# Reading side-chain swaps in a nanobody against a WbuC family protein

The target is a cupin fold metalloprotein of the WbuC family from Chitinivibrio alkaliphilus, or possibly one domain of it, and the binder is a 119-residue nanobody. All structures here are modeled, so read every effect on binding as a prediction, not a measurement.

Target sequence: MSMNDIFPKGIHPALEERLLRDSRNSHRRRSHYEIHDSLQDSTQRFLNIMQRDSYIPPHTHTSPGAWELFTLCRGAAEVLLFFDETSTISQRISLRSQRMPYFCEIPAGIAHSVYAQEDDTILLEIKPGPYTPKTRADQCAWAPSEESPQAKKFLQWLKTATIGDSY

Starting nanobody: QVQLVESGGGLVQAGGSLRLSCAASGSISGLINTGWYRQAPGKQRELVATIYPSGFPYYADSVKGRFTISRDNAKNTVYLQMNSLKPEDTAVYYCRHLFVIDDEKVAYWGQGTQVTVSS

A model of the two together, with the target as the first chain:
Amino acid sequence: MSMNDIFPKGIHPALEERLLRDSRNSHRRRSHYEIHDSLQDSTQRFLNIMQRDSYIPPHTHTSPGAWELFTLCRGAAEVLLFFDETSTISQRISLRSQRMPYFCEIPAGIAHSVYAQEDDTILLEIKPGPYTPKTRADQCAWAPSEESPQAKKFLQWLKTATIGDSY
Amino acid sequence: QVQLVESGGGLVQAGGSLRLSCAASGSISGLINTGWYRQAPGKQRELVATIYPSGFPYYADSVKGRFTISRDNAKNTVYLQMNSLKPEDTAVYYCRHLFVIDDEKVAYWGQGTQVTVSS
Repeated sequence: MSMNDIFPKGIHPALEERLLRDSRNSHRRRSHYEIHDSLQDSTQRFLNIMQRDSYIPPHTHTSPGAWELFTLCRGAAEVLLFFDETSTISQRISLRSQRMPYFCEIPAGIAHSVYAQEDDTILLEIKPGPYTPKTRADQCAWAPSEESPQAKKFLQWLKTATIGDSY
Repeated sequence: QVQLVESGGGLVQAGGSLRLSCAASGSISGLINTGWYRQAPGKQRELVATIYPSGFPYYADSVKGRFTISRDNAKNTVYLQMNSLKPEDTAVYYCRHLFVIDDEKVAYWGQGTQVTVSS
């Protein structure tokens, strides 16, 4: 109960250490902390705690008006945008502490992914609610699934590719 | 269910301009984006520009600065303004709307409109 007793809500050292530990021990190499009280909240807000080897498959948010904002709390991350329905990288946005752009907001429908450049990276993610489950329409068919034996190789490609490259 | 009609193609001298239109009939509910593609003889179809409902556009490098994609929501029409045309822009241009239908992405293509740029 101590971690849920913070008023106003925030992160304290014991909670941060637990979240970092959980992300290191997860098979997905990341963990989430939901700041919103329920999936019905009109604004979903959560921390995404990631290790460098965590692979988030490129995806879209196809619900109307489904933007997503990323900002960095700890570490470093890279947000990638993809050109239309292809694996072609259209933009790379580096998020680092105290460096511009400070945040980025991705419009609805644009394919994107994010990876941690440092272990123990914490992102704040904000998007409209209520929560809706992801569907097949949100998947990028050209990208390996998280469970694919190709996922590790693909993540390495994401880290080394430049704008205009395709997989 | 949705039908797309391209117009505005034709013959133009290098350096000239054309505006392509893509008019949609039917519901645009579930629209993800609209793209203009082109295919020159003996070449693969390539993406030229995309526009999202937010108004956010993407352009292929070969047309950036010369082409502008836009939308008129009242007319359910997407435009491609093509300026400073070059002979290498010669192609059949296709409009494509991408939708979510029953949790799947579904593409609808127009018939295509010919653009010919003479030197």

Residues are numbered sequentially along each chain, without an antibody numbering scheme.

The starting design sits across several target loops. Nanobody N33, Y37 and R96 make polar contacts with target D84, while the aromatic CDR2 residues Y52, F56 and Y58 cover a largely nonpolar patch around target I110. CDR3 reaches target E85 and the helical residues R136 and A137. Each candidate is built from the best design so far and compared with it.

## 1. I32Q and R96N

Consider I32Q with R96N, which is predicted to worsen binding greatly. In CDR1, I32 packs against target T62, and in CDR3, R96 forms a salt bridge with target D84. The candidate has no reliable pose. Neutral asparagine cannot replace arginine's charge or reach, a plausible cost, though either swap could be responsible.

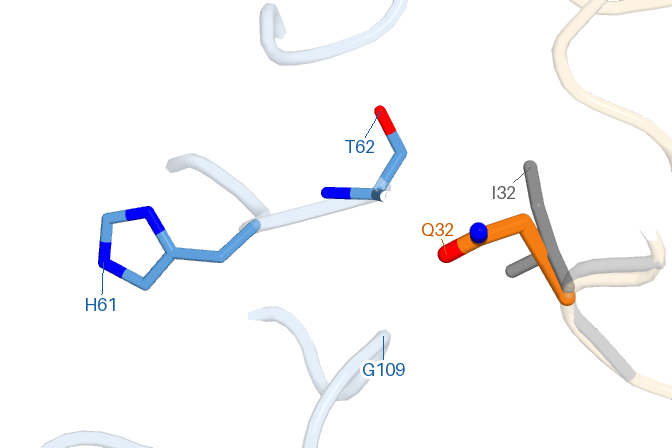
I32Q overlaid on the earlier pose, with the old side chain in gray, the new one in orange and target H61, T62 and G109 in blue. Here and below, any dashes link polar atoms that lie close in one sampled model; only those that persist from model to model count as bonds in the text.

## 2. Y52H and K105F

Predicted affinity after Y52H and K105F stands far below that of the starting design. Y52 in CDR2 rests on target G109 and I110, while K105 in CDR3 lies against target E85 and A137 and pairs with E85's charge. The model cannot place this candidate with confidence. Histidine offers a smaller, more polar ring and phenylalanine has no charge, so both may contribute.

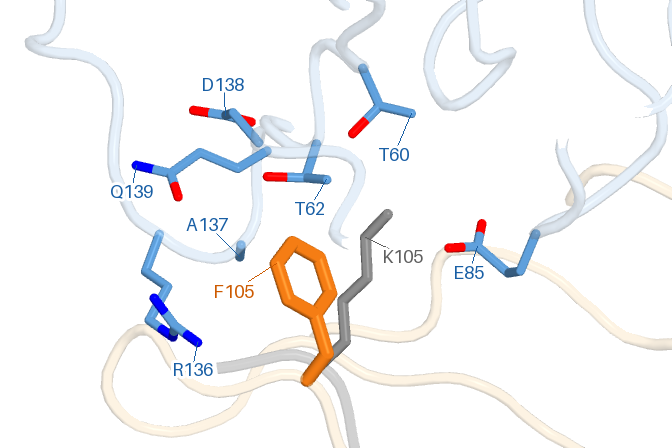
K105F overlaid on the earlier pose, near target T60, E85 and A137.

## 3. Y52S

For the nanobody in complex with the target, Y52S is predicted to be a strongly affinity-reducing change. No dependable pose emerges, and this time a single swap is responsible. Serine keeps a hydroxyl but drops the ring, suggesting that target G109 and I110 need a broad surface to pack against.

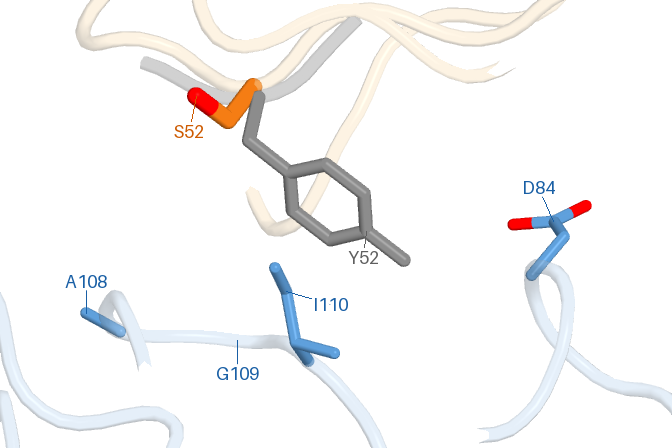
Y52S overlaid on the earlier pose, near target A108, G109 and I110.

## 4. K105V

Consider K105V, which sharply weakens predicted binding. The candidate's placement is uncertain. Short, uncharged valine cannot reproduce lysine's salt bridge to target E85, so this position probably needs length, positive charge or both.

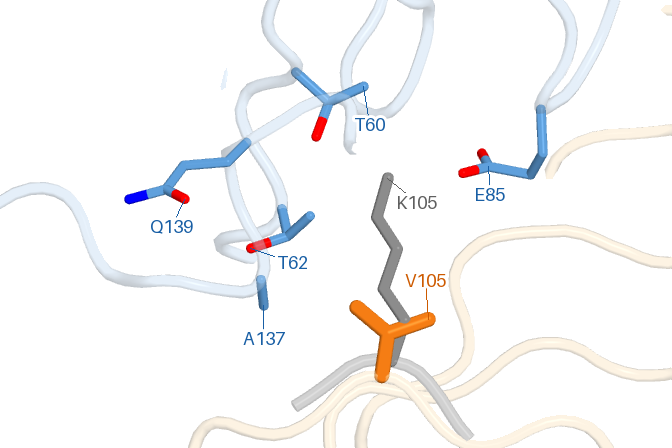
K105V overlaid on the earlier pose, near target T60, E85 and A137.

## 5. Y59W and K105P

Computed affinity after Y59W and K105P falls far below that of the starting design. Y59 in CDR2 only grazes target F83, and the candidate yields no trustworthy pose. Proline removes the charge facing target E85 and constrains the CDR3 backbone. Given candidate 4, K105P is the likelier cause, although this pair cannot prove it.

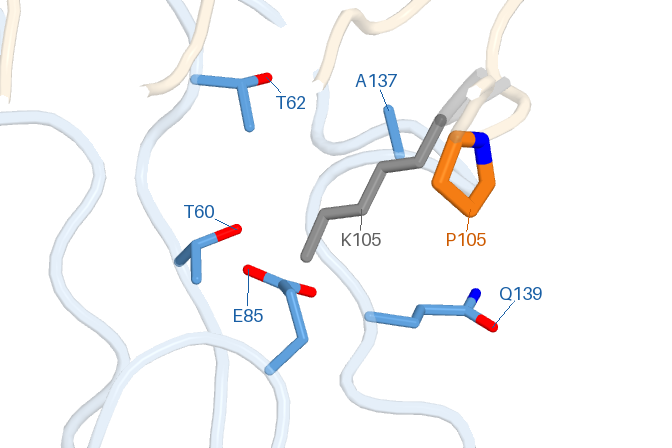
K105P overlaid on the earlier pose, near target T60, E85 and A137.

## 6. L98Q and E104D

In the modeled complex, L98Q with E104D is a strongly affinity-reducing change. Both sit in CDR3, where L98 packs against target E85 and E104 forms a salt bridge with target R136. The new arrangement is unresolved. Glutamine makes a nonpolar contact polar, while aspartate keeps the charge but shortens its reach; their effects cannot be separated.

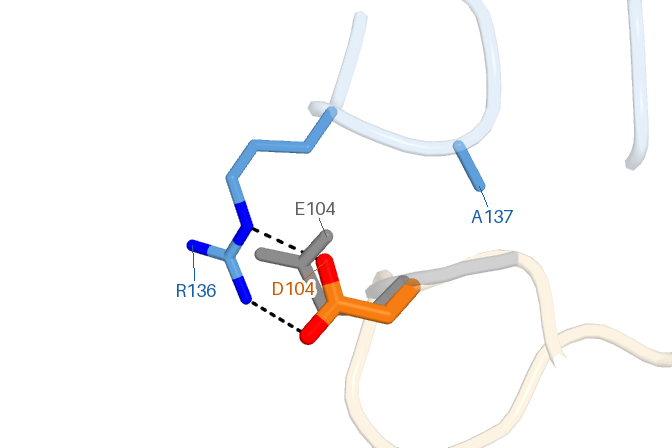
E104D shown with target R136 and A137.

## 7. F56L and D103G

Consider F56L with D103G, which is expected to worsen binding. In CDR2, leucine keeps F56's contact with target P107 but loses I110. In CDR3, glycine preserves the backbone hydrogen bond to target A137, which needs no side chain, but gives up packing on T135. Nanobody Y58 also loses target S90. Smaller side chains seem to leave the interface less filled, and the starting design remains the best so far.

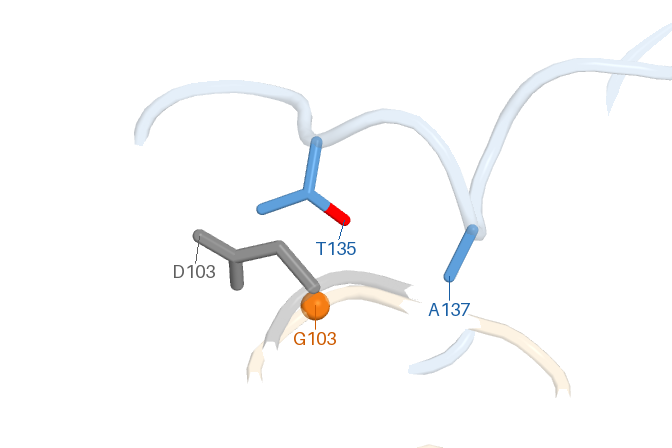
D103G shown with target T135 and A137.

## 8. P53T and Y59W

Predicted affinity after P53T and Y59W stands above that of the starting design. Neither proline nor threonine at 53 makes steady target contact, and W59, like the tyrosine, only brushes target F83. The gains appear elsewhere: nanobody I32 packs on target G109, T50 hydrogen-bonds to target D84, and K105 hydrogen-bonds to target T60. These CDR2 swaps may adjust how the loop sits, though neither can be credited alone. Both are carried forward.

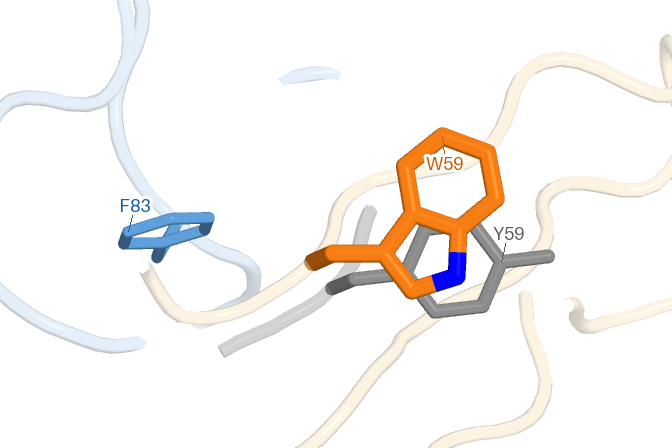
Y59W shown with target F83.

## 9. N33I

For the modeled complex, N33I is a severely affinity-reducing change. N33 in CDR1 hydrogen-bonds to target D84, and with isoleucine there the model finds no convincing pose. The sizes are similar, so the likely problem is a nonpolar group beside a carboxylate that needs hydrogen-bond donors.

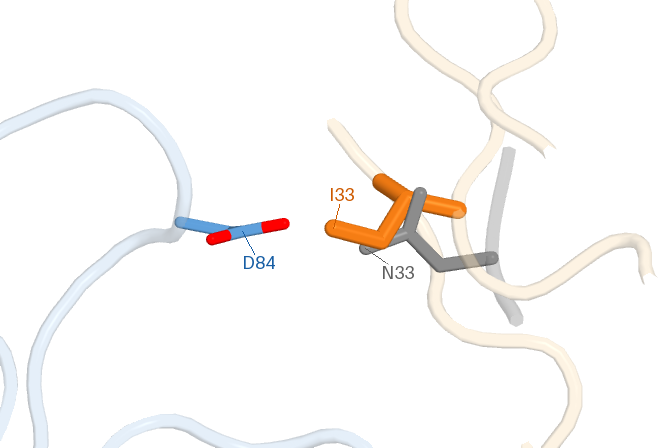
N33I shown with target D84.

## 10. Y58F

Consider Y58F, which is predicted to improve binding. This CDR2 ring keeps its contacts with target F83, S90 and I110 and adds L81. Removing the hydroxyl probably lets it settle more comfortably among these mostly nonpolar neighbors. F58 joins the best design so far.

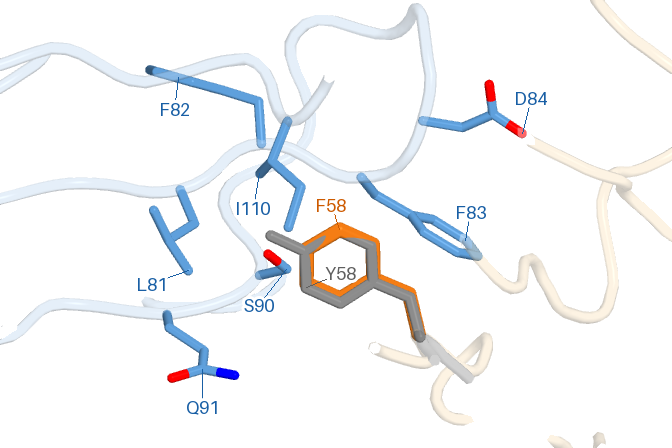
Y58F shown with target L81, F83, S90 and I110.

## 11. I28L and F58M

Expected affinity after I28L and F58M stands above that of the best design so far. Position 28 in CDR1 has no steady target contact before or after. M58 retains target F83, S90 and I110 and exchanges L81 for F82. Flexible methionine may fit this patch well, although an indirect effect of L28 is possible. Both swaps are kept.

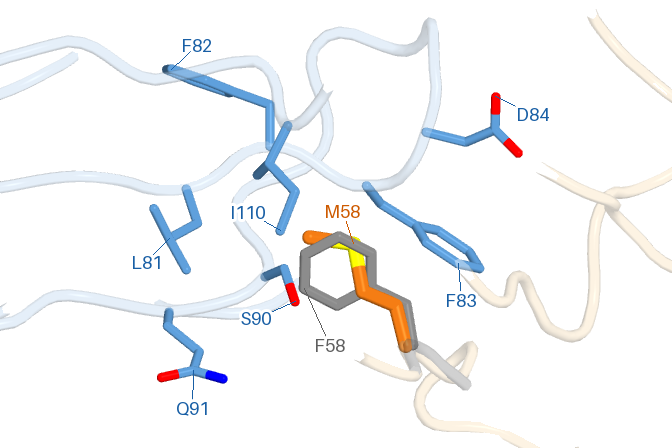
F58M shown with target L81, F82, F83, S90 and I110.

## 12. T50I and L98T

In complex with the target, the T50I and L98T candidate is predicted to lose a great deal of affinity. I50 in CDR2 still packs on target D84 but cannot make threonine's hydrogen bond. T98 loses leucine's packing on target E85 and only skims D84. Nanobody I32, L47 and A60 also lose contacts with target G109, D84 and F83, respectively, suggesting that the pair loosens the wider interface.

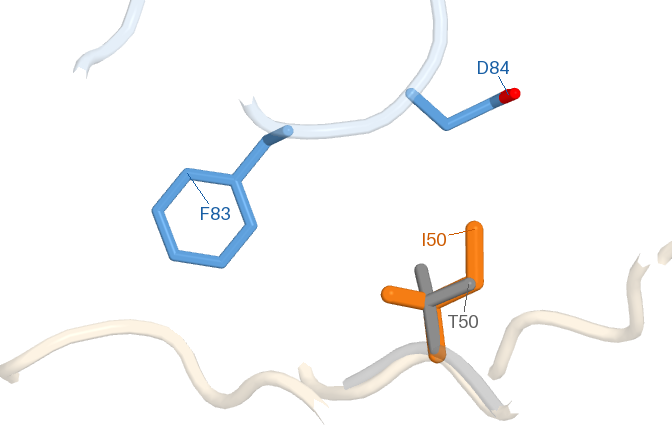
T50I shown with target F83 and D84.

## 13. S54D and V100I

Consider S54D with V100I, which greatly worsens computed binding. Position 54 in CDR2 stays only marginally in touch with target P107. In CDR3, I100 keeps valine's contact with target T62 but loses A137, and nanobody D103 loses its backbone hydrogen bond to A137. Nanobody Y37 replaces T50 as a hydrogen-bond partner of target D84. The bulkier isoleucine may displace CDR3, but the added charge at 54 could also matter.

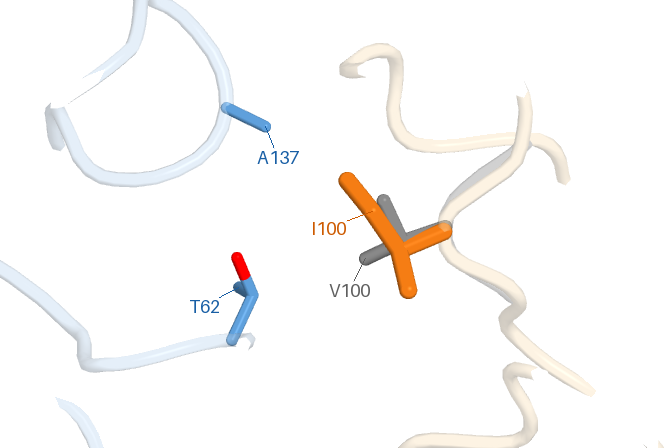
V100I shown with target T62 and A137.

## 14. Y52N

Predicted affinity after Y52N stands far below that of the best design so far. Asparagine hydrogen-bonds to the backbone of target A108 but gives up the packing on G109 and I110. Nanobody F56 and M58 lose target L81 and F82, respectively. I32 picks up target T62, and Y37 again takes over from T50 at target D84. A new hydrogen bond apparently cannot pay for the missing ring, in keeping with Y52S.

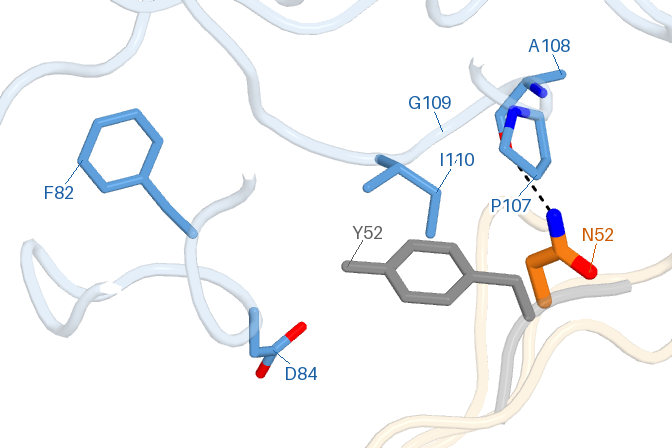
Y52N shown with target A108, G109 and I110.

## 15. E104Y

For the bound nanobody, E104Y is predicted to be a roughly affinity-neutral change. The salt bridge to target R136 gives way to a hydrogen bond and packing against the same arginine. These seem to compensate, so a negative charge here looks optional. The best design so far keeps E104.

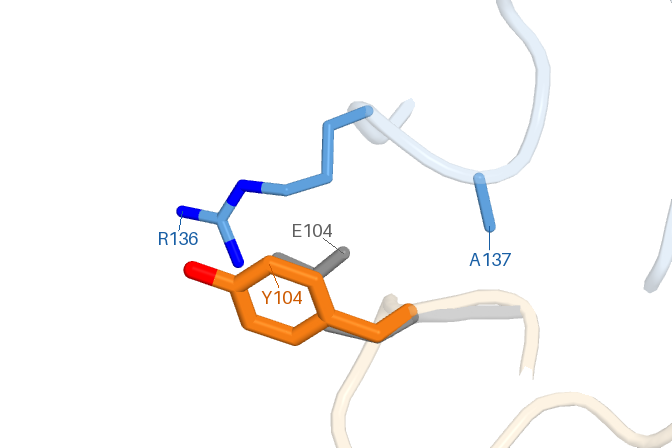
E104Y shown with target R136 and A137.

## What this target wants from a binder

The best design overall carries I28L, P53T, Y58M and Y59W relative to the start. Its predicted binding is far better, and its interface is modeled with confidence.

Final nanobody: QVQLVESGGGLVQAGGSLRLSCAASGSLSGLINTGWYRQAPGKQRELVATIYTSGFPMWADSVKGRFTISRDNAKNTVYLQMNSLKPEDTAVYYCRHLFVIDDEKVAYWGQGTQVTVSS

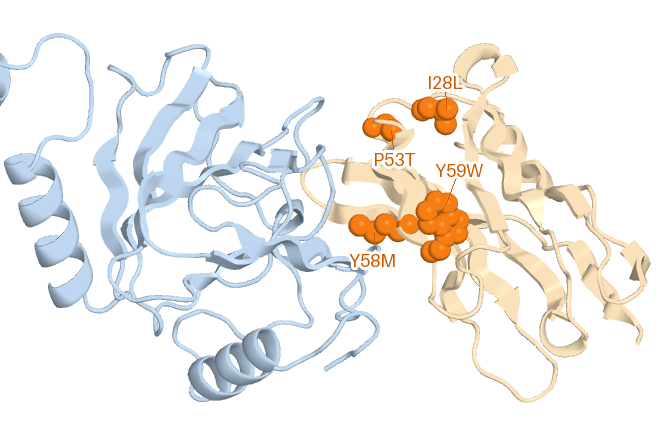
The final complex, with the target in pale blue, the nanobody in pale orange and the side chains that differ from the start as orange spheres.

The predictions favor polar partners for the target's acidic pair: nanobody N33, T50 and R96 around D84, and K105 at E85. They also favor nonpolar cover for target L81 to F83 and P107 to I110, supplied by nanobody Y52, F56 and a hydroxyl-free residue at 58, with framework L47 and A60 against F83.

In CDR3, the favored design keeps L98 against target E85, V100 against T62 and A137, and the backbone of D103 bonded to A137. Either glutamate or tyrosine at 104 suits target R136. Positions with little direct contact are also worth exploring, as the P53T and Y59W pair shows.

The clearest things to avoid, each tested alone, are a small polar residue at 52, a nonpolar one at 33 and a short, uncharged one at 105. The cases for keeping T50, F56, R96, L98, V100 and D103 rest on paired swaps and are less certain.